# Reading the interface between a minibinder and a four-helix bundle

The starting design is a 63-residue minibinder with three helices and a long loop before the third. It sits against its target, a four-helix bundle protein from unclassified Planctomycetota. Every structure and binding effect described here is computed, and none is measured.

Target sequence: MSGTSYRDLEVWQSSMDLAVECYNLTKEIPQGENDALAGQLQRTAASIPATIAKGQAMQNPKEFFNHLSIANGSVAELETYLQIAERLDYIDSDHIKQLKQKAETIAASISRLQKPFADKIQQ

Starting binder: DDELVELLEKFRKVAEAAENGEDAEEVWAELFGDDADDDDDGSLSYADFDILLNMVENYLAAR

The predicted pose of the binder on its target:
């Protein structure tokens, strides 16, 4: 209902969806063999929307920009874990492709949110 | 803070374009040097934009 909170950010909503999909995806990883990989996928996927939310909630352009950079790093980390899961044949390649595409869209959206602030914040 | 004031003015121009039914994405691209075409998969909704505007506005008001 509030139009001024991180909940209304499209990138937060998309990253929430991605996180849920990643949690469901880890159910396909063989139990007991790769609990660490499943855990890393879950933690990293959840950190993306959490970091976006934290940065916006601080109500400070510099903090938002910095938190967006951290979130984008988490997107790259998530893509790495998805690639590992694919190379180990734990998860279907088409499913991995869909999640990577969502992650790439989220990374691009983060960059667009950062763009107005890039030169003004770093000085 | 002059740079943030200029940024706020740019955000307001985009908001006016959206409210008037104009192409706000094109106004954004012109003001920020961004590529407005579909090849850039990053997307911004007008709600995203309102949040950026309010954040900068509130930050400047608190200084």
């Amino acid at each position: 209902m509030s139009g001024t909170s991180y909940r209304d950010l499209e990138v937060w909503q998309s990253s929430m969806d991605l996180a849920v999909e990643c949690y469901n995806l880890t159910k396909e990883i063989p139990q007991g063999e790769n609990d660490a990989l499943a855990g890393q996928l879950q933690r990293t996927a959840a950190s993306i929307p959490a970091t976006i939310a934290k940065g916006q909630a601080m109500q400070n352009p510099k903090e938002f920009f910095n938190h967006l950079s951290i979130a984008n790093g988490s997107v790259a980390e998530l893509e790495t874990y998805l690639q590992i899961a694919e190379r180990l044949d734990y998860i279907d390649s088409d499913h991995i492709k869909q999640l990577k595409q969502k992650a790439e869209t989220i990374a691009a959206s983060i960059s667009r949110l950062q763009k107005p602030f890039a030169d003004k914040i770093q000085q | 803070d002059d740079e943030l004031v200029e940024l706020l003015e740019k955000f307001r121009k985009v908001a006016e374009a959206a409210e008037n039914g104009e192409d706000a994405e094109e106004v954004w691209a012109e003001l920020f040097g961004d590529d407005a075409d579909d090849d850039d998969d990053g997307s911004l909704s007008y709600a995203d934009f309102d949040i950026l505007l309010n954040m900068v506005e509130n930050y400047l008001a608190a200084r």

The binder's first two helices gather L7, F11, W28 and F32 around target P116, while its loop runs past target R112 and L113. Helix 3 stretches from D48, beside target L9 and E10, through L52 and M55, against target F64 and F117, to Y59, on target N60 and P61. All substitutions are in the binder, and each mutant is built from and compared with the best design so far.

## Helix 1 and the two ends of helix 3

Q: What does E to Q at position 3 do?

A: It is predicted to be beneficial and is carried forward. This helix 1 residue loses its charge and shifts from target K120 to Q122, while binder E25 and D34 lose their salt bridges to target R112. These contacts do not explain the gain.

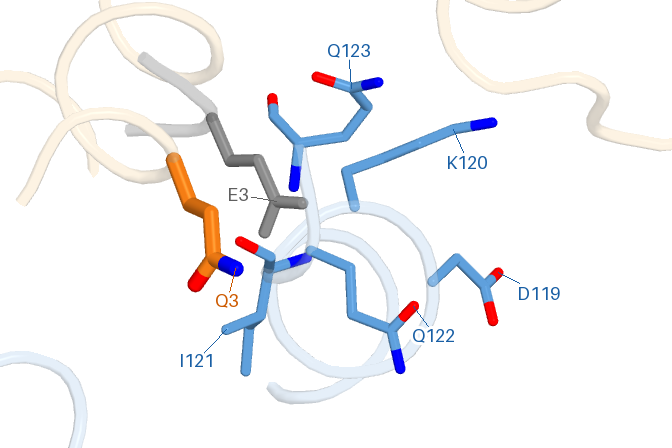
E to Q at position 3 near target K120 and Q122, with the old side chain gray, the new one orange and target residues blue. Each close-up shows one of several predicted models, with close polar atoms joined by dashes; the discussion ignores those that don't recur across predictions.

Q: What about E to L at position 6 with D to S at position 48?

A: This mutant is a far poorer predicted binder and is dropped. Binder E6 has no stable contact, but D48 lies against target L9, E10 and L113 and hydrogen-bonds to the E10 backbone. The mutant cannot be placed reliably; serine may be too short to keep that bond.

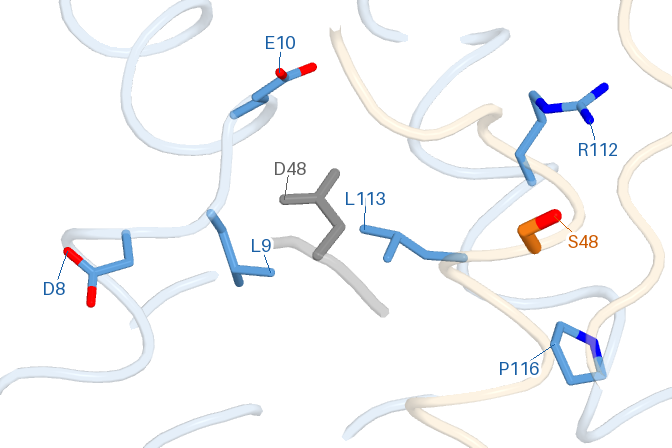
D to S at position 48, overlaid on the earlier pose, near target L9, E10 and L113.

Q: How do D to K at position 50 and Y to W at position 59 fare?

A: They give a better predicted binder, and both are kept. Position 50 reverses its charge without settling against the target. At position 59, the larger ring meets the same target residues, N60 and P61. Broader packing or a less negative binder could be responsible.

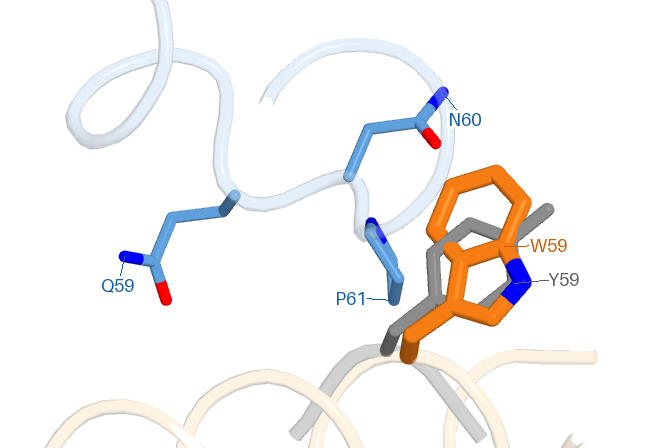
Y to W at position 59 beside target Q59, N60 and P61.

Q: What follows from D to V at position 48 and N to G at position 54?

A: The pair is predicted to be strongly deleterious and is discarded. No dependable binding arrangement emerges. Valine's side chain cannot hydrogen-bond to the target E10 backbone, while glycine removes the side chain touching target T4 and may loosen helix 3.

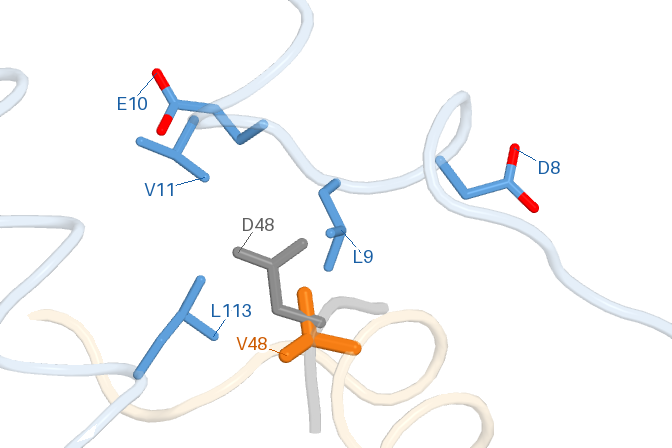
D to V at position 48 near target L9, E10 and L113.

## Around target P116, F117 and P61

Q: What happens with L to V at position 7 and D to F at position 41?

A: The result is a poorer predicted binder, so neither stays. Binder L7 covers target P116 and F117, whereas the shorter valine meets K120. That lost nonpolar packing is a likely cost, even though binder L4 now reaches F117. Loop position 41 only grazes target R112 either way.

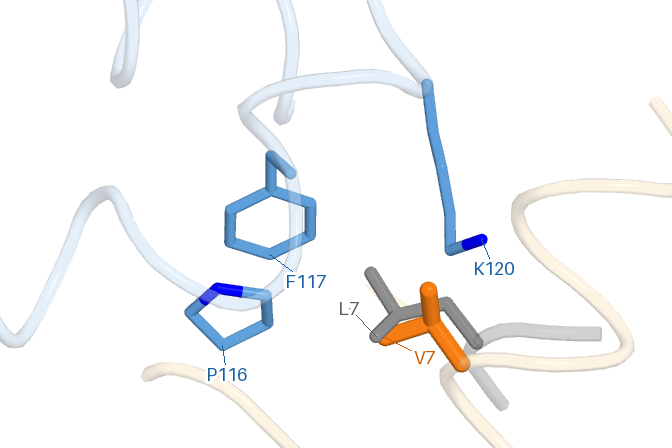
L to V at position 7 beside target P116, F117 and K120.

Q: And D to H at position 48 with M to Y at position 55?

A: This is a much poorer predicted binder and is set aside. Its placement is uncertain. Rings replace both the aspartate bonded to target E10 and the flexible methionine among target Q59, P61 and F64, and either could fit badly.

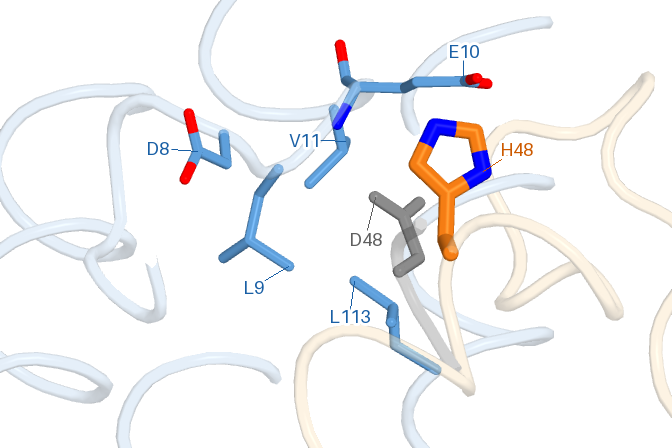
D to H at position 48, overlaid on the earlier pose, near target L9 and E10.

Q: What comes of F to Y at position 32 and M to I at position 55?

A: They are predicted to be deleterious and are not kept. In helix 2, tyrosine retains target P116 and adds K115. Isoleucine keeps methionine's partners and adds target N60, and binder N58 gains a hydrogen bond to target Q59. The added contacts leave the decline unexplained.

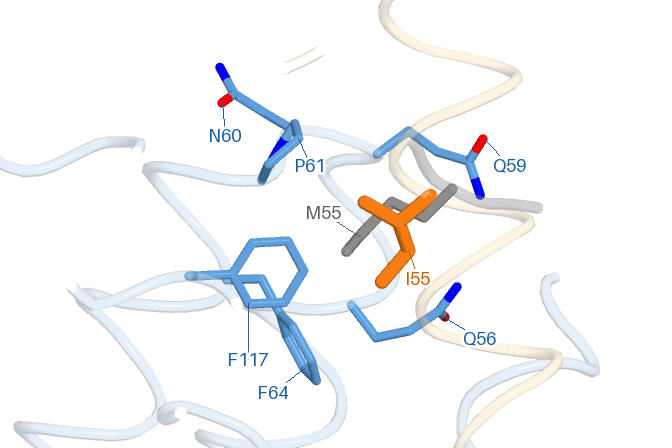
M to I at position 55 among target Q59, N60, P61 and F64.

Q: How about Q to M at position 3 with L to Y at position 7?

A: A far poorer predicted binder results, and both are dropped. Position 3 rests on target K120 before and after, but tyrosine gives up target P116 and F117 for K120. Valine does the same, which suggests that leucine's shape suits this patch.

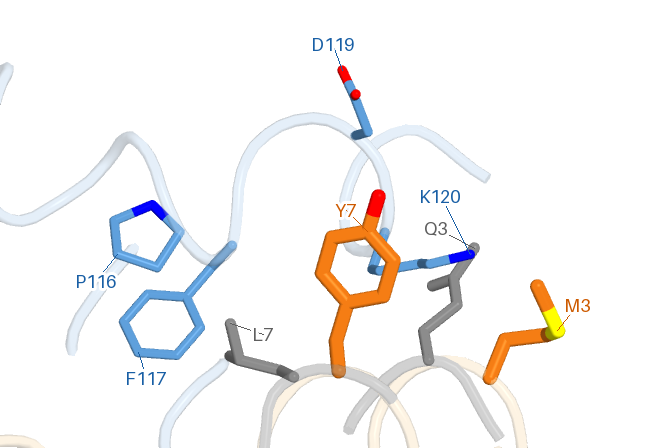
L to Y at position 7 and Q to M at position 3 near target P116, F117 and K120.

Q: What is the effect of S to G at position 45 and V to I at position 56?

A: It is predicted to be strongly deleterious, so the best design so far stands. Glycine loses serine's hydrogen bond to target E10 and may make the loop floppier. Isoleucine adds target P61 to its F117 contact but could crowd the site. A new salt bridge from binder E6 to target K120 does not compensate.

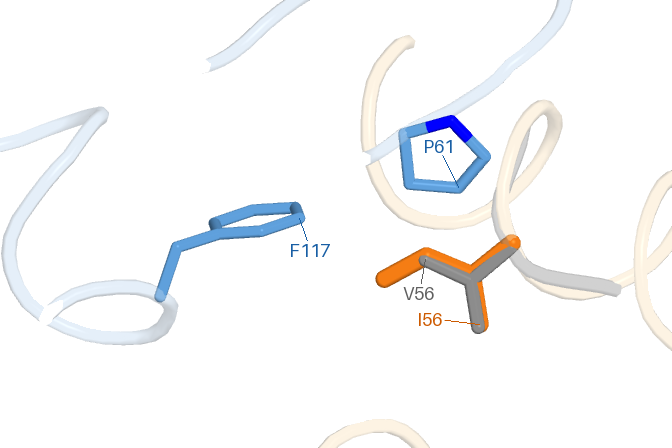
V to I at position 56 beside target P61 and F117.

## The rim of the interface

Q: What do Q to P at position 3 and L to F at position 4 do?

A: They are predicted to be beneficial, and the mutant becomes the best design so far. Proline, often tolerated at the start of a helix, stays on target K120. Where leucine touches only target P61, phenylalanine also reaches K62, K120 and I121. Binder M55 gains target F117, and W59 gains K62. The ring's reach is a plausible cause, though proline may contribute.

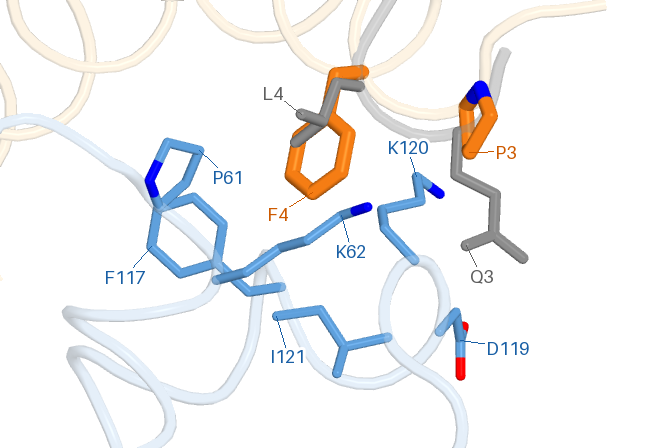
L to F at position 4 and Q to P at position 3 near target P61, K62, K120 and I121.

Q: What about G to Y at position 42?

A: It is predicted to be neutral, and glycine stays. Glycine only brushes target R112, while tyrosine lies against it and forms a backbone hydrogen bond. Extra contact from this part of the loop seems to count for little.

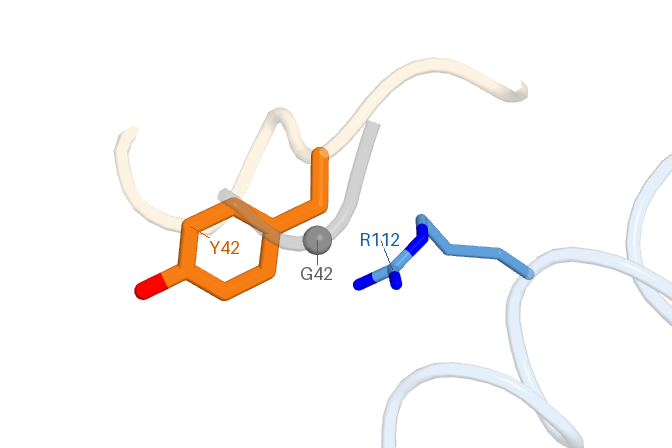
G to Y at position 42 beside target R112.

Q: How do P to D at position 3 and W to Y at position 59 compare?

A: Together they are predicted to be neutral and are not adopted. Aspartate still meets target K120, and tyrosine holds target N60 and P61 while losing K62. Binder K10 also no longer sits near the like-charged K120. Both positions may be tolerant, or the effects may cancel.

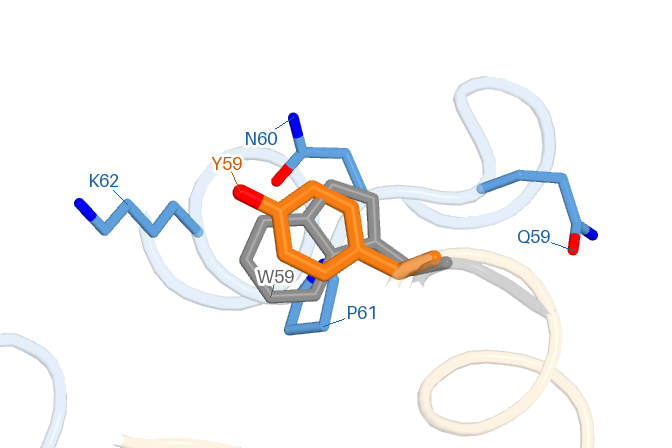
W to Y at position 59 near target N60, P61 and K62.

Q: What does N to D at position 54 do?

A: This substitution is predicted to be neutral, leaving the best design so far unchanged. The similarly sized aspartate makes firmer contact with target T4, apparently a minor part of the site.

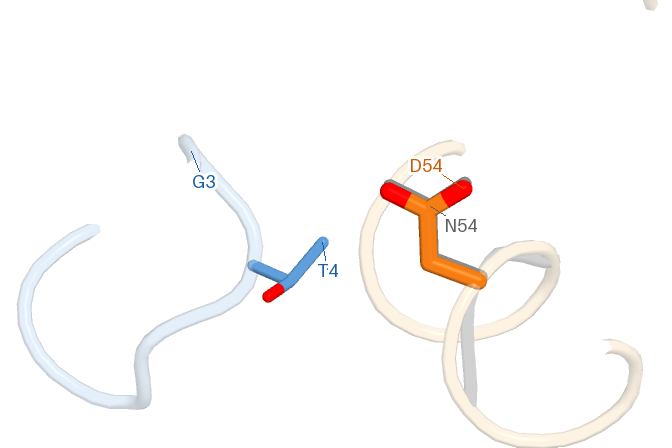
N to D at position 54 beside target G3 and T4.

## The nonpolar center and its charged neighbors

Q: What happens with F to M at position 32 and V to I at position 56?

A: The mutant is a poorer predicted binder and is dropped. Methionine hardly reaches target P116, where phenylalanine offers a flat face to the proline ring. Isoleucine keeps target F117 but here loses P61. Either loss could matter.

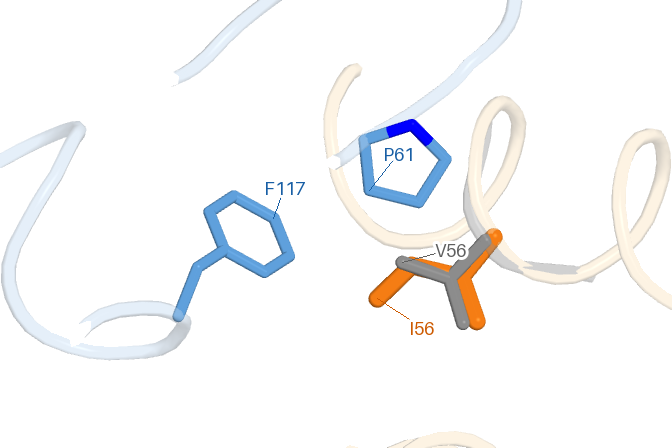
V to I at position 56 near target P61 and F117.

Q: And F to L at position 4 with L to M at position 52?

A: These are predicted to be strongly deleterious, and neither is kept. Position 4 retains only a glancing contact with target I121, and position 52 loses target F64. Binder L44 and M55 also part from target L113 and F117, respectively, suggesting looser packing across the center.

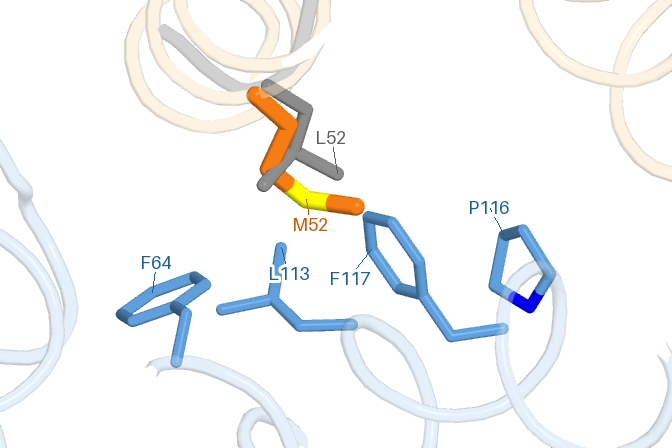
L to M at position 52 among target F64, L113 and F117.

Q: What follows from L to V at position 44 and D to Y at position 48?

A: They make a much poorer predicted binder and are discarded. With no trustworthy pose, the reasons are tentative. Valine shortens the loop side chain that lies on target R112 and L113, and bulky tyrosine is unlikely to reproduce aspartate's bond to the target backbone.

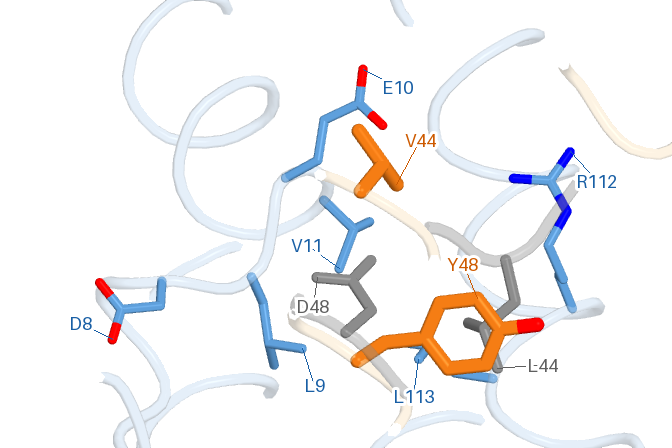
D to Y at position 48 and L to V at position 44 near target L9, E10, R112 and L113.

Q: How do K to E at position 10 and N to D at position 54 fare?

A: The pair is predicted to be beneficial, and both are carried forward. Binder K10 holds a positive charge near target K120; glutamate turns that into a salt bridge, and binder E6 forms another. Binder D54 has no lasting target contact. Since that substitution alone is predicted to be neutral, the charge reversal probably supplies the gain.

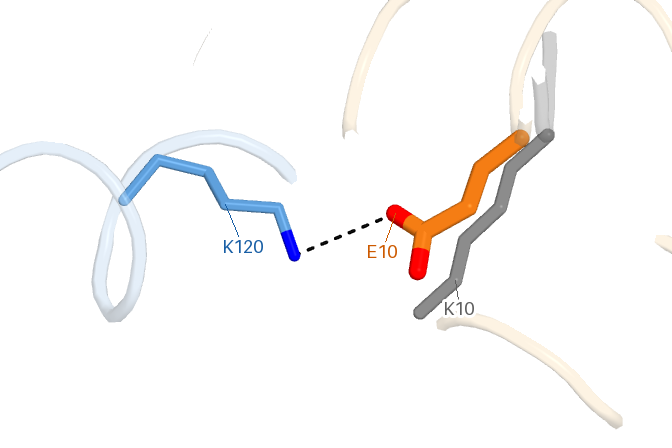
K to E at position 10 beside target K120.

Q: What about L to W at position 7 with D to R at position 48?

A: This is a far poorer predicted binder and is not retained. It cannot be positioned with confidence. Tryptophan may overfill leucine's place on target P116, F117 and K120. Arginine complements the charge of target E10, but its side chain cannot accept a hydrogen bond from that residue's backbone.

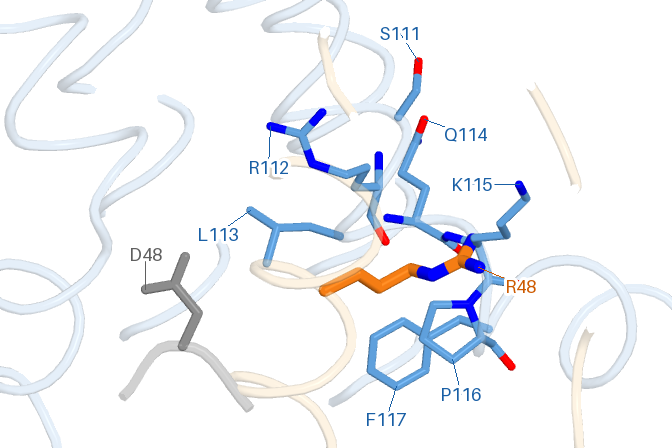
D to R at position 48, overlaid on the earlier pose, near target R112, L113 and P116.

## The whole interface

The best design overall is a far better predicted binder than the start. Its new residues are P3, F4, E10, K50, D54 and W59.

Final binder: DDPFVELLEEFRKVAEAAENGEDAEEVWAELFGDDADDDDDGSLSYADFKILLDMVENWLAAR

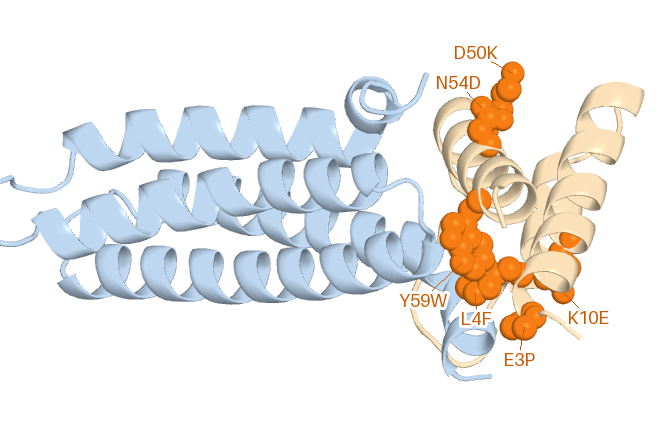
The final complex, with the target pale blue, the binder pale orange and side chains that differ from the start as orange spheres.

The predictions favor a closely fitted nonpolar center. Binder L7 covers target P116 and F117, with aromatic F11, W28 and F32 around the proline. Binder L44, L52, M55 and V56 spread over target L113, F64 and F117, and an aromatic ring at position 4 spans target P61 and K120. Every mutant altering position 7, 32, 44, 52, 55 or 56 is a poorer predicted binder, so even conservative swaps look risky, although none is tested alone.

Near target E10, they favor the small hydrogen-bonding side chains of binder D48 and S45. Every mutant lacking D48 loses a reliable pose. Each carries a second substitution, but the pattern suggests that the backbone hydrogen bond outweighs the nearby like charge. Near target K120, they favor acidic residues, particularly glutamate at binder position 10.

Binder positions 3, 42, 54 and 59 appear more forgiving. The things to avoid, by these predictions, are replacing D48, reshaping the central nonpolar side chains and pointing a positive charge at target K120.